The surface this binder covers is a patchwork of helices, strands and loops, with aromatic and aliphatic side chains lying among charged ones. It belongs to a SWIM-type domain-containing protein from a Nitrososphaerota archaeon, and the binder is a 65-residue, three-helix miniprotein. All structures and binding outcomes here are predictions, untested by experiment.

Target sequence: MMDSREELASHFTHYSKYGNKFPKAIEAVLSGSVKKHTFSPSGRVVLTVVGRDGEEFIDPERPFCSCDNFFFKVLGGGAELCYHLLSYKIASESKRLDTVAFSDEEYASVLSAISRDVLTNMREQRR

Starting binder: MDEFEELAEEAAEYFEKAFKKDVKDFILGVGYYKALKFFREYPDDPEKYEEIKKNLKAIVERLKK

Folding the sequences together gives this model.
């Protein structure tokens, strides 16, 4: 019997070209680590991925990720994407985004928590 | 706590304000923070200096979208 990791991976084999990023992205999706924060009634959305080294902010449309791999490898031309952005692609395409709904009154406090987690991650990252 | 970490703590409030005001300012702030952290770790690497400048420019281009 195929386990959940093998089942998900078999559906996305075209992403295996990303090497070690692929199993990391699969794990993030299965762990519910790809977060979609929605805010009503404004309709605002904030996306994050809780990775192995902490929470990262992502904006897939630019694209952007707050992680070091994005800054040094993706922007530097050595990689097409980081595993956080790949995990978003897989989670979105497989309908496995961990969506949490908030009111617009909660927007400031949620952003404060996310911003603090991202900054803490950047301060504590080693390389 | 060294001077860089103290500066980062003082910057936390600004990151929060930037994120709430305009995500583009937050994104740019992330880029500058990583560049500063890197220069403290590799101060005598001119090739890396040029790489970082290129990467910061790439962030600016993505903000135009």
């Amino acid at each position: 019997m195929m386990d959940s990791r093998e089942e998900l991976a078999s559906h996305f084999t075209h992403y295996s070209k990303y090497g070690n990023k692929f199993p990391k992205a699969i794990e993030a999706v299965l762990s519910g680590s790809v977060k979609k924060h929605t805010f009503s009634p404004s309709g605002r959305v904030v996306l994050t991925v809780v990775g192995r080294d902490g929470e990262e902010f992502i904006d897939p449309e630019r694209p952007f990720c707050s992680c070091d791999n994005f800054f040094f490898k993706v922007l530097g031309g050595g990689a097409e994407l980081c595993y956080h952005l790949l995990s978003y692609k897989i989670a979105s395409e497989s309908k496995r985004l961990d969506t949490v709904a908030f009111s617009d009154e909660e927007y400031a406090s949620v952003l404060s928590a996310i911003s603090r987690d991202v900054l803490t991650n950047m301060r504590e990252q080693r390389r | 706590m060294d001077e860089f970490e103290e500066l980062a703590e003082e910057a936390a409030e600004y990151f929060e304000k930037a994120f709430k005001k305009d995500v583009k300012d937050f994104i740019l702030g992330v880029g500058y923070y990583k560049a500063l952290k890197f220069f403290r770790e590799y101060p005598d690497d001119p090739e890396k200096y040029e790489e970082i400048k290129k990467n910061l420019k790439a962030i600016v281009e993505r903000l135009k979208k």

Swaps always refer to the binder, and target residues are marked as such. Each design is built on, and compared with, the best so far, called the working design.

We begin with F38Y/R62I. F38, in helix 2, rests on target F72; binder R62, in helix 3, hydrogen-bonds to target R62 and P63 and touches L75. Predicted engagement of the target intensifies, and this becomes the working design. Y38 keeps target F72 and adds a hydrogen bond to D68, while I62 lies against target R62 and F70. The new hydroxyl may help, as may removing a positive charge beside a target arginine.

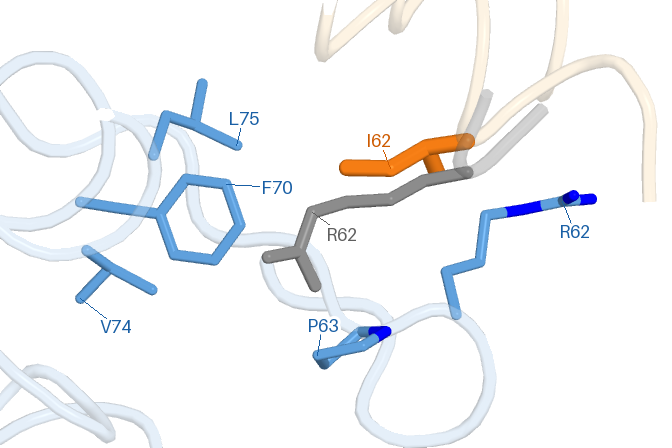
R62I near target R62, F70 and L75, with the old side chain gray, the new one orange and target residues blue. Dashes in these pictures mark polar contacts in a single prediction; a bond that most other predictions lack is treated as absent in the text.

In Y38R/L63S, the tyrosine bonded to target D68 is replaced, as is a leucine grazing target R62. The pair is predicted to reduce affinity. R38 forms a salt bridge with target D68 and still touches F72, but S63 has no stable partner and the pose shifts. Charge pairing may be a poor substitute for a ring here.

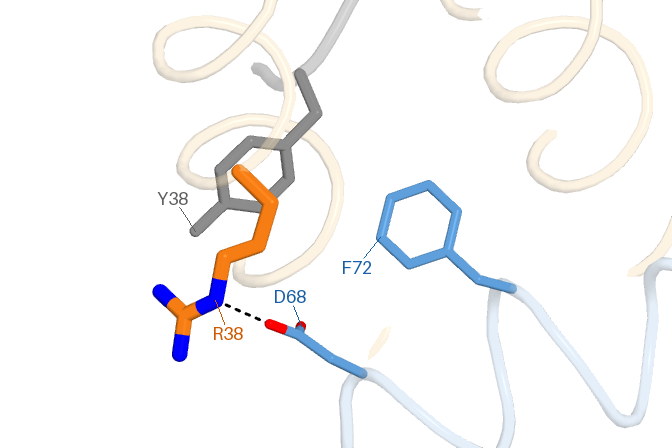
Y38R beside target D68 and F72, with the old binder overlaid on the new pose.

F19G/K20R alters helix 1, where F19 contacts target F57, L111, I114 and S115, and K20 meets target S112. The modelled grip is about as tight as before, so the working design stays. Both new residues only brush the target, suggesting that F19 matters less than its contacts imply.

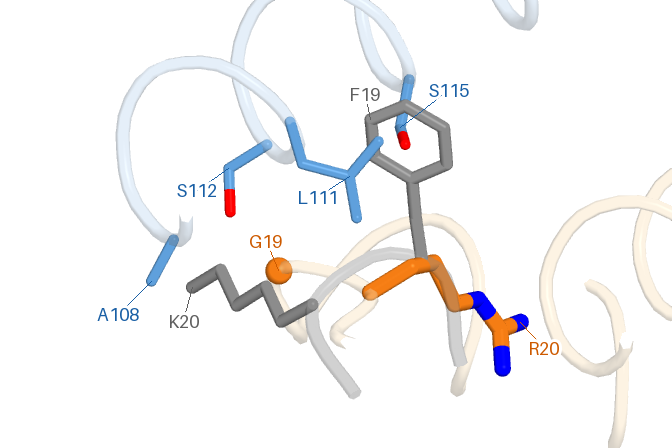
F19G/K20R near target A108, L111 and S112, with the old binder overlaid on the new pose.

F19N/I27Q/Y33I/I52M changes F19 along with I27, which lies on target F57 and F64, Y33 on target M122 and R123, and I52 on target F71 and F72. The variant is predicted to be a far worse binder. The pose moves, M52 scarcely reaches target F71, and Q27 sets a polar amide against the target's rings. Since F19 seemed dispensable, the other swaps are likelier causes.

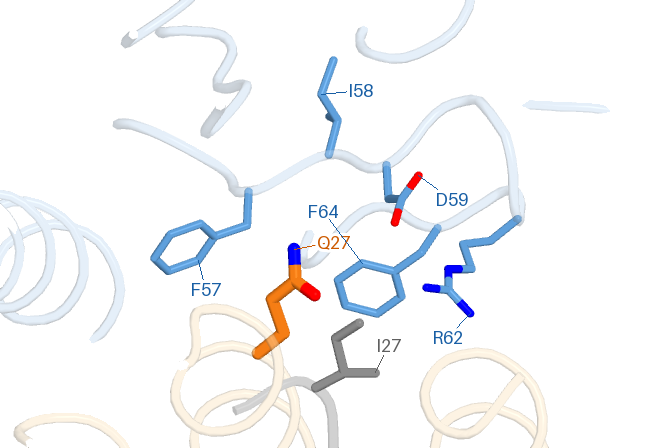
I27Q beside target F57 and F64.

F15W/K20E replaces helix 1 residues touching target L119 and S112, respectively. Computed engagement is essentially unchanged, and neither swap is kept. W15 meets target M122 instead, and E20 makes only glancing contact. Position 20 appears tolerant of either charge.

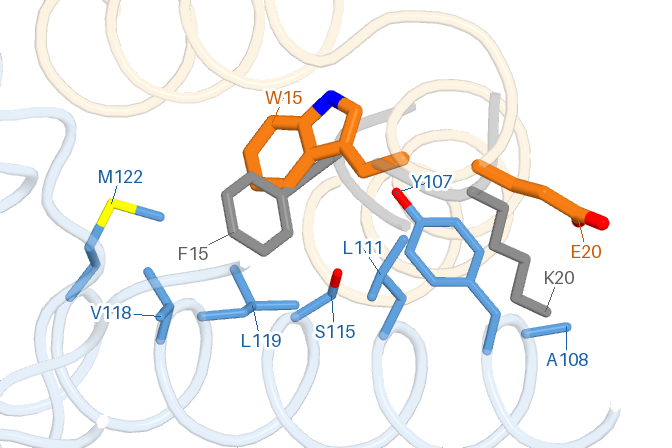
F15W/K20E near target L111, L119 and M122.

A12K/K20E/F26Y/K37Q revisits K20 and alters A12, on target L119; F26, on target F57 and V118; and K37, bonded to the backbone of target M122 and Q125. The prediction is reduced affinity. Y26 gains a hydrogen bond to target S115, but K12 and E20 lack steady contacts and Q37 loses the backbone bonds. No single cause can be separated out.

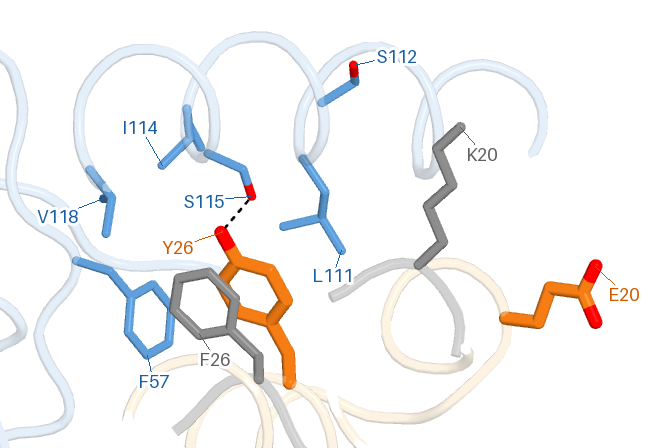
F26Y/K20E near target F57, S112 and S115.

In Y42D/I52Y/N55F/K65E, the outgoing Y42 skims target R127, I52 sits on target F71 and F72, and N55 and K65 bond to the backbone of target F71 and R62, respectively. The predicted grip is far looser. D42 pairs with target R127, but Y52 and E65 lose contact, and F55 packs without the hydrogen bond. The target's rings may suit compact neighbors better than bulky aromatics.

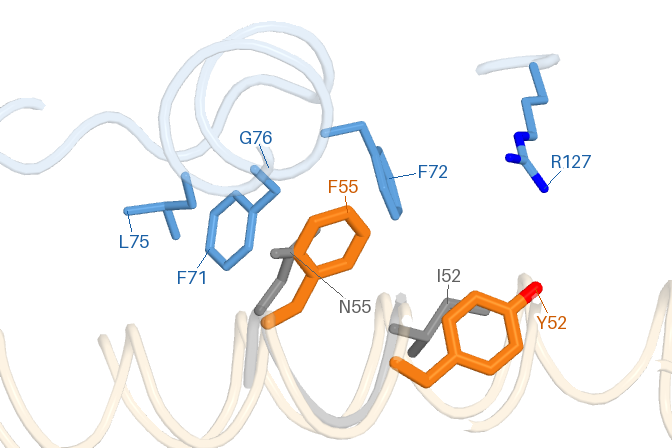
N55F/I52Y near target F71, F72 and L75.

A12Y/E16V/F26D/V30Y replaces A12, the E16 that pairs with target R116, and two helix 2 residues: F26, on target F57 and V118, and V30, on target F64, S66 and M122. The model rates this a much poorer binder. Y12 and V16 have no steady partners, D26 hardly touches, and Y30 reaches the backbone of target E55 in a shifted pose. Charge and bulk probably both disturb this hydrophobic stretch.

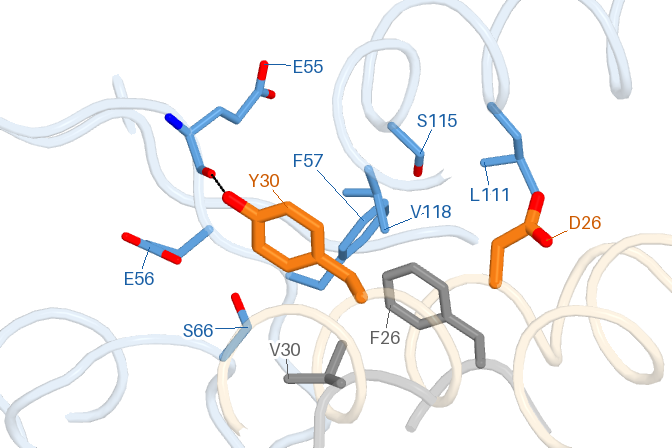
V30Y/F26D near target E55, F57 and V118.

K37G/A58K removes the lysine bonded to the backbone of target M122 and Q125 and lengthens an alanine resting on target L75. Predicted engagement strengthens, giving a new working design. G37 makes little contact, while K58 packs on target L75 and bonds to its backbone. The binder resettles, losing helix 1 salt bridges but pairing K24 with target D59. The gain may come from this new seating as much as from the new bond.

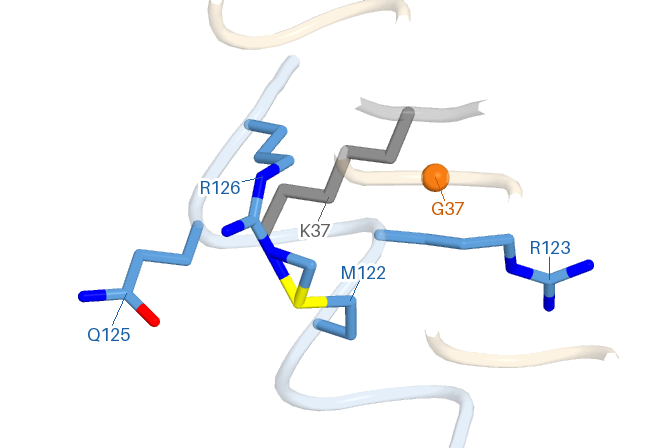
K37G near target M122, Q125 and R126.

V30I/Y38F changes a valine now on target F57, V118 and L119, and the tyrosine bonded to target D68. The swaps are predicted to lower affinity. F38 keeps its packing but cannot make the hydrogen bond, I30 leaves target V118 and L119, and K24 loses target D59 as the pose shifts. Either the missing hydroxyl or the extra bulk could be responsible.

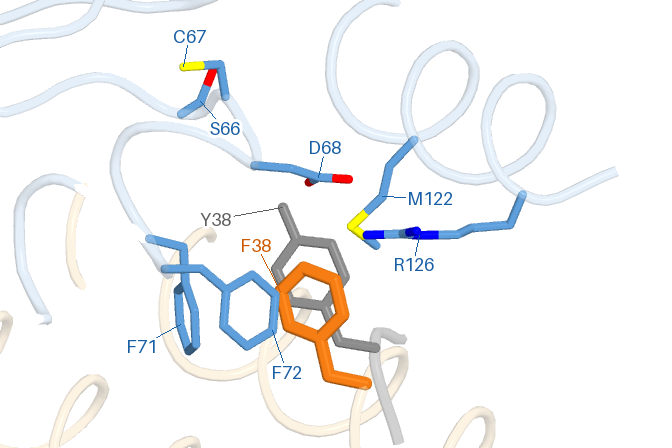
Y38F beside target D68, F71 and F72.

In F19M/Y42L/E51D/I52R, F19 starts on target A108 and L111, while Y42 (faintly), E51 and I52 all touch target F72. The computed grip loosens greatly. Of the new residues, only R52 holds contact, with target F71 and F72. Thinner cover around these rings, with a charge replacing isoleucine, is a plausible cause.

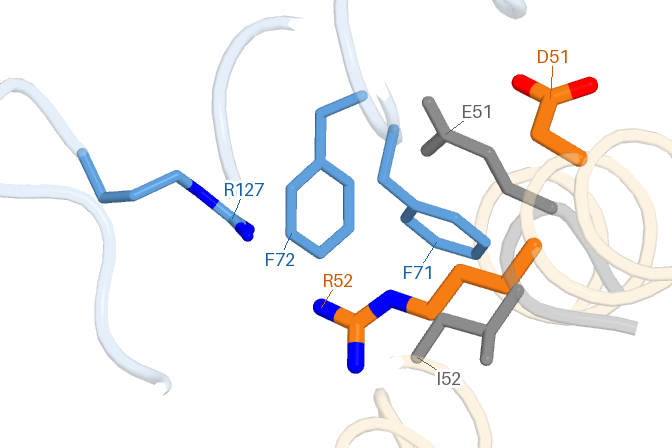
I52R/E51D near target F71 and F72.

F26Y/Y33H exchanges helix 2 rings lying on target L111 and L119, respectively. The variant is expected to bind far worse. Both contacts survive, but K24 loses its salt bridges to target D59 and E61 and sits near target R62, a like charge. The local contacts do not explain so large a drop.

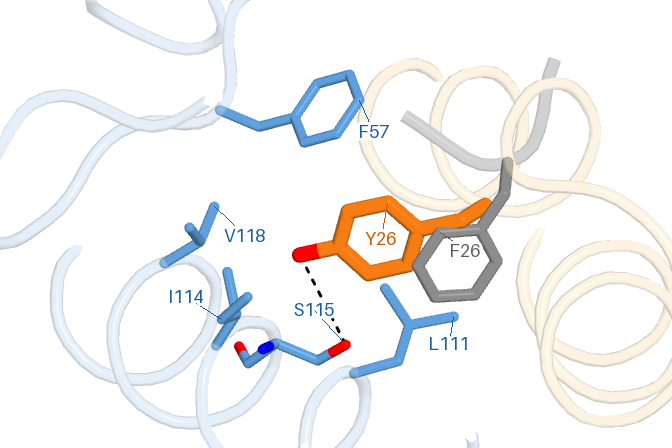
F26Y near target L111 and S115.

F4L/V23I/G29L/E41L changes V23, on target L111; E41, which grazes target M122 and R126; and two residues without steady target contacts. Modelled engagement increases, and all four swaps enter the working design. I23 spans target V46 and L111, and L41 packs on target M122. Added hydrophobic contact may help, and L29, though it has no partner, could steady a helix that glycine left flexible.

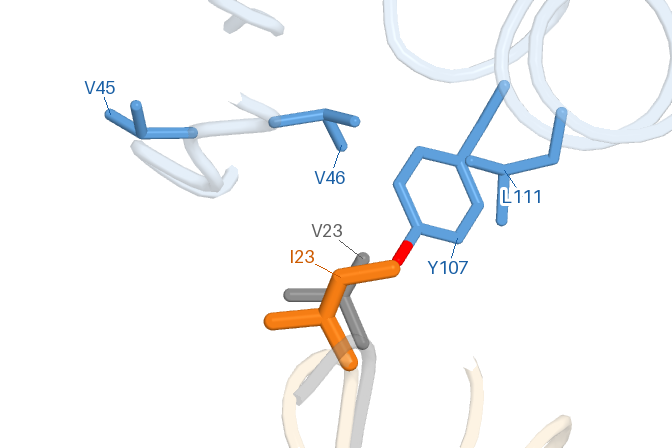
V23I beside target V46 and L111.

I27V/Y38F/N55F/I62R alters the isoleucine on target F57 and F64, the residues hydrogen-bonded to target D68 and F71, and the isoleucine on target R62. Predicted affinity falls sharply. Packing at these positions largely persists and binder R62 bonds to the backbone of target P63, but both phenylalanines forfeit their hydrogen bonds and I23 loses its partners. Those bonds may help hold the binder in register.

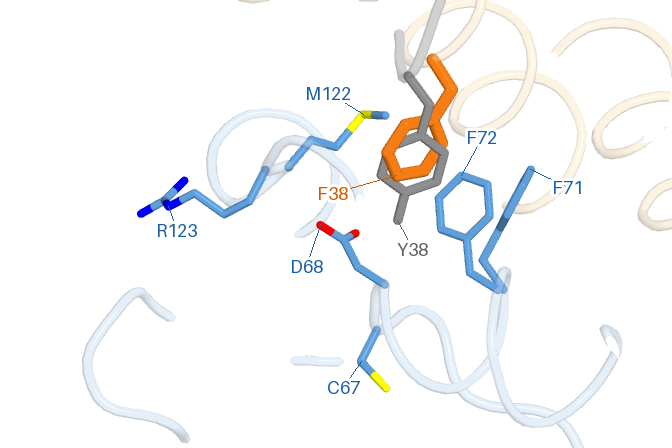
Y38F near target D68, F72 and M122.

K24N/I59T replaces the lysine paired with target D59 and E61 and an isoleucine on target F71 and L75. The grip is predicted to be much looser. N24 bonds to target R62 but makes no salt bridges, and T59 touches target F64 instead. Lost charge pairing and lost hydrophobic cover probably both contribute.

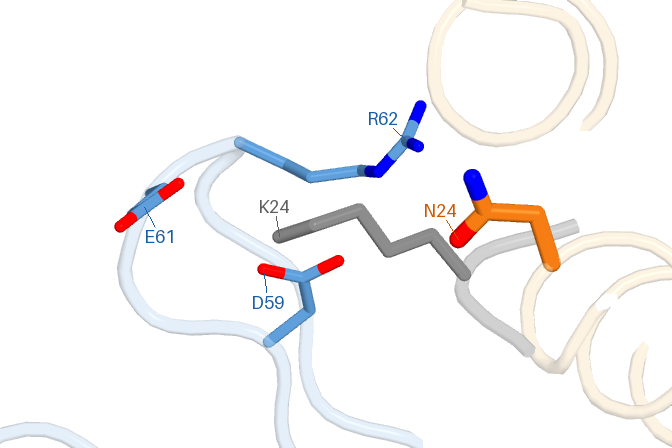
K24N near target D59, E61 and R62.

F26P/V30I changes F26, on target L111, and V30, nestled among target F57, S115, V118 and L119. The model makes this a far weaker binder. P26 still touches target L111, but I30 moves to target F57 and F64, and I23 loses its contacts. Proline likely distorts helix 2, and isoleucine may crowd the valine's site.

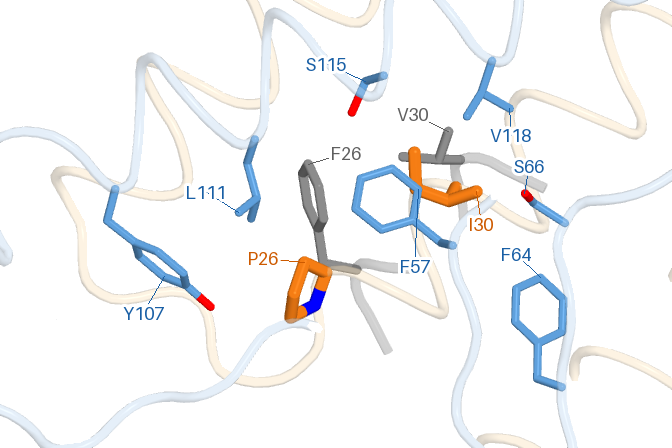
V30I/F26P near target F57, F64 and L111.

The best design overall carries F4L/V23I/G29L/K37G/F38Y/E41L/A58K/R62I. It is predicted to bind far better than the start, with a confidently modelled interface.

Final binder: MDELEELAEEAAEYFEKAFKKDIKDFILLVGYYKALGYFRLYPDDPEKYEEIKKNLKKIVEILKK

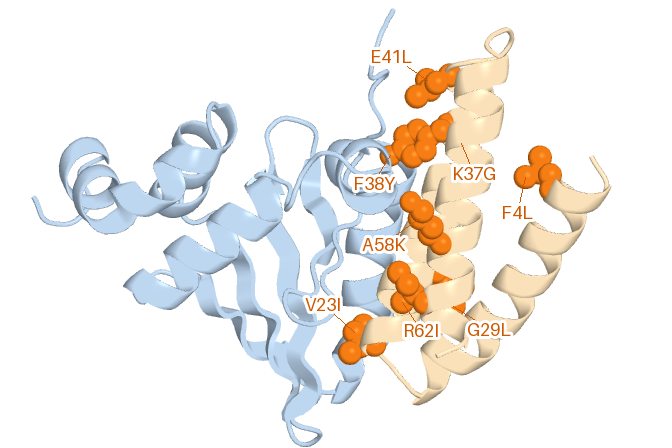
The final complex, with the target pale blue, the binder pale orange and side chains that differ from the start as orange spheres.

The predictions favor an interface carried by helices 2 and 3, with helix 1 contributing little. Because swaps always came in groups, each preference is an inference. Helix 2 does best with hydrophobic side chains of matched size: I23 and F26 on target L111, I27 on target F57 and F64, V30 against target V118 and L119, and L41 on target M122. On helix 3, I52 and I59 cover target F71, with F72 and L75 on either side, and an uncharged I62 meets target R62.

Around this packing, the predictions favor well-placed polar groups: K24 for target D59 and E61, Y38 for target D68, and N55 and K58 for the backbone of target F71 and L75. K34, never varied, pairs with target E56 and D68. They disfavor designs that put polar residues or proline at 26, enlarge 30, replace I52, or give up the hydrogen bonds at 38 and 55.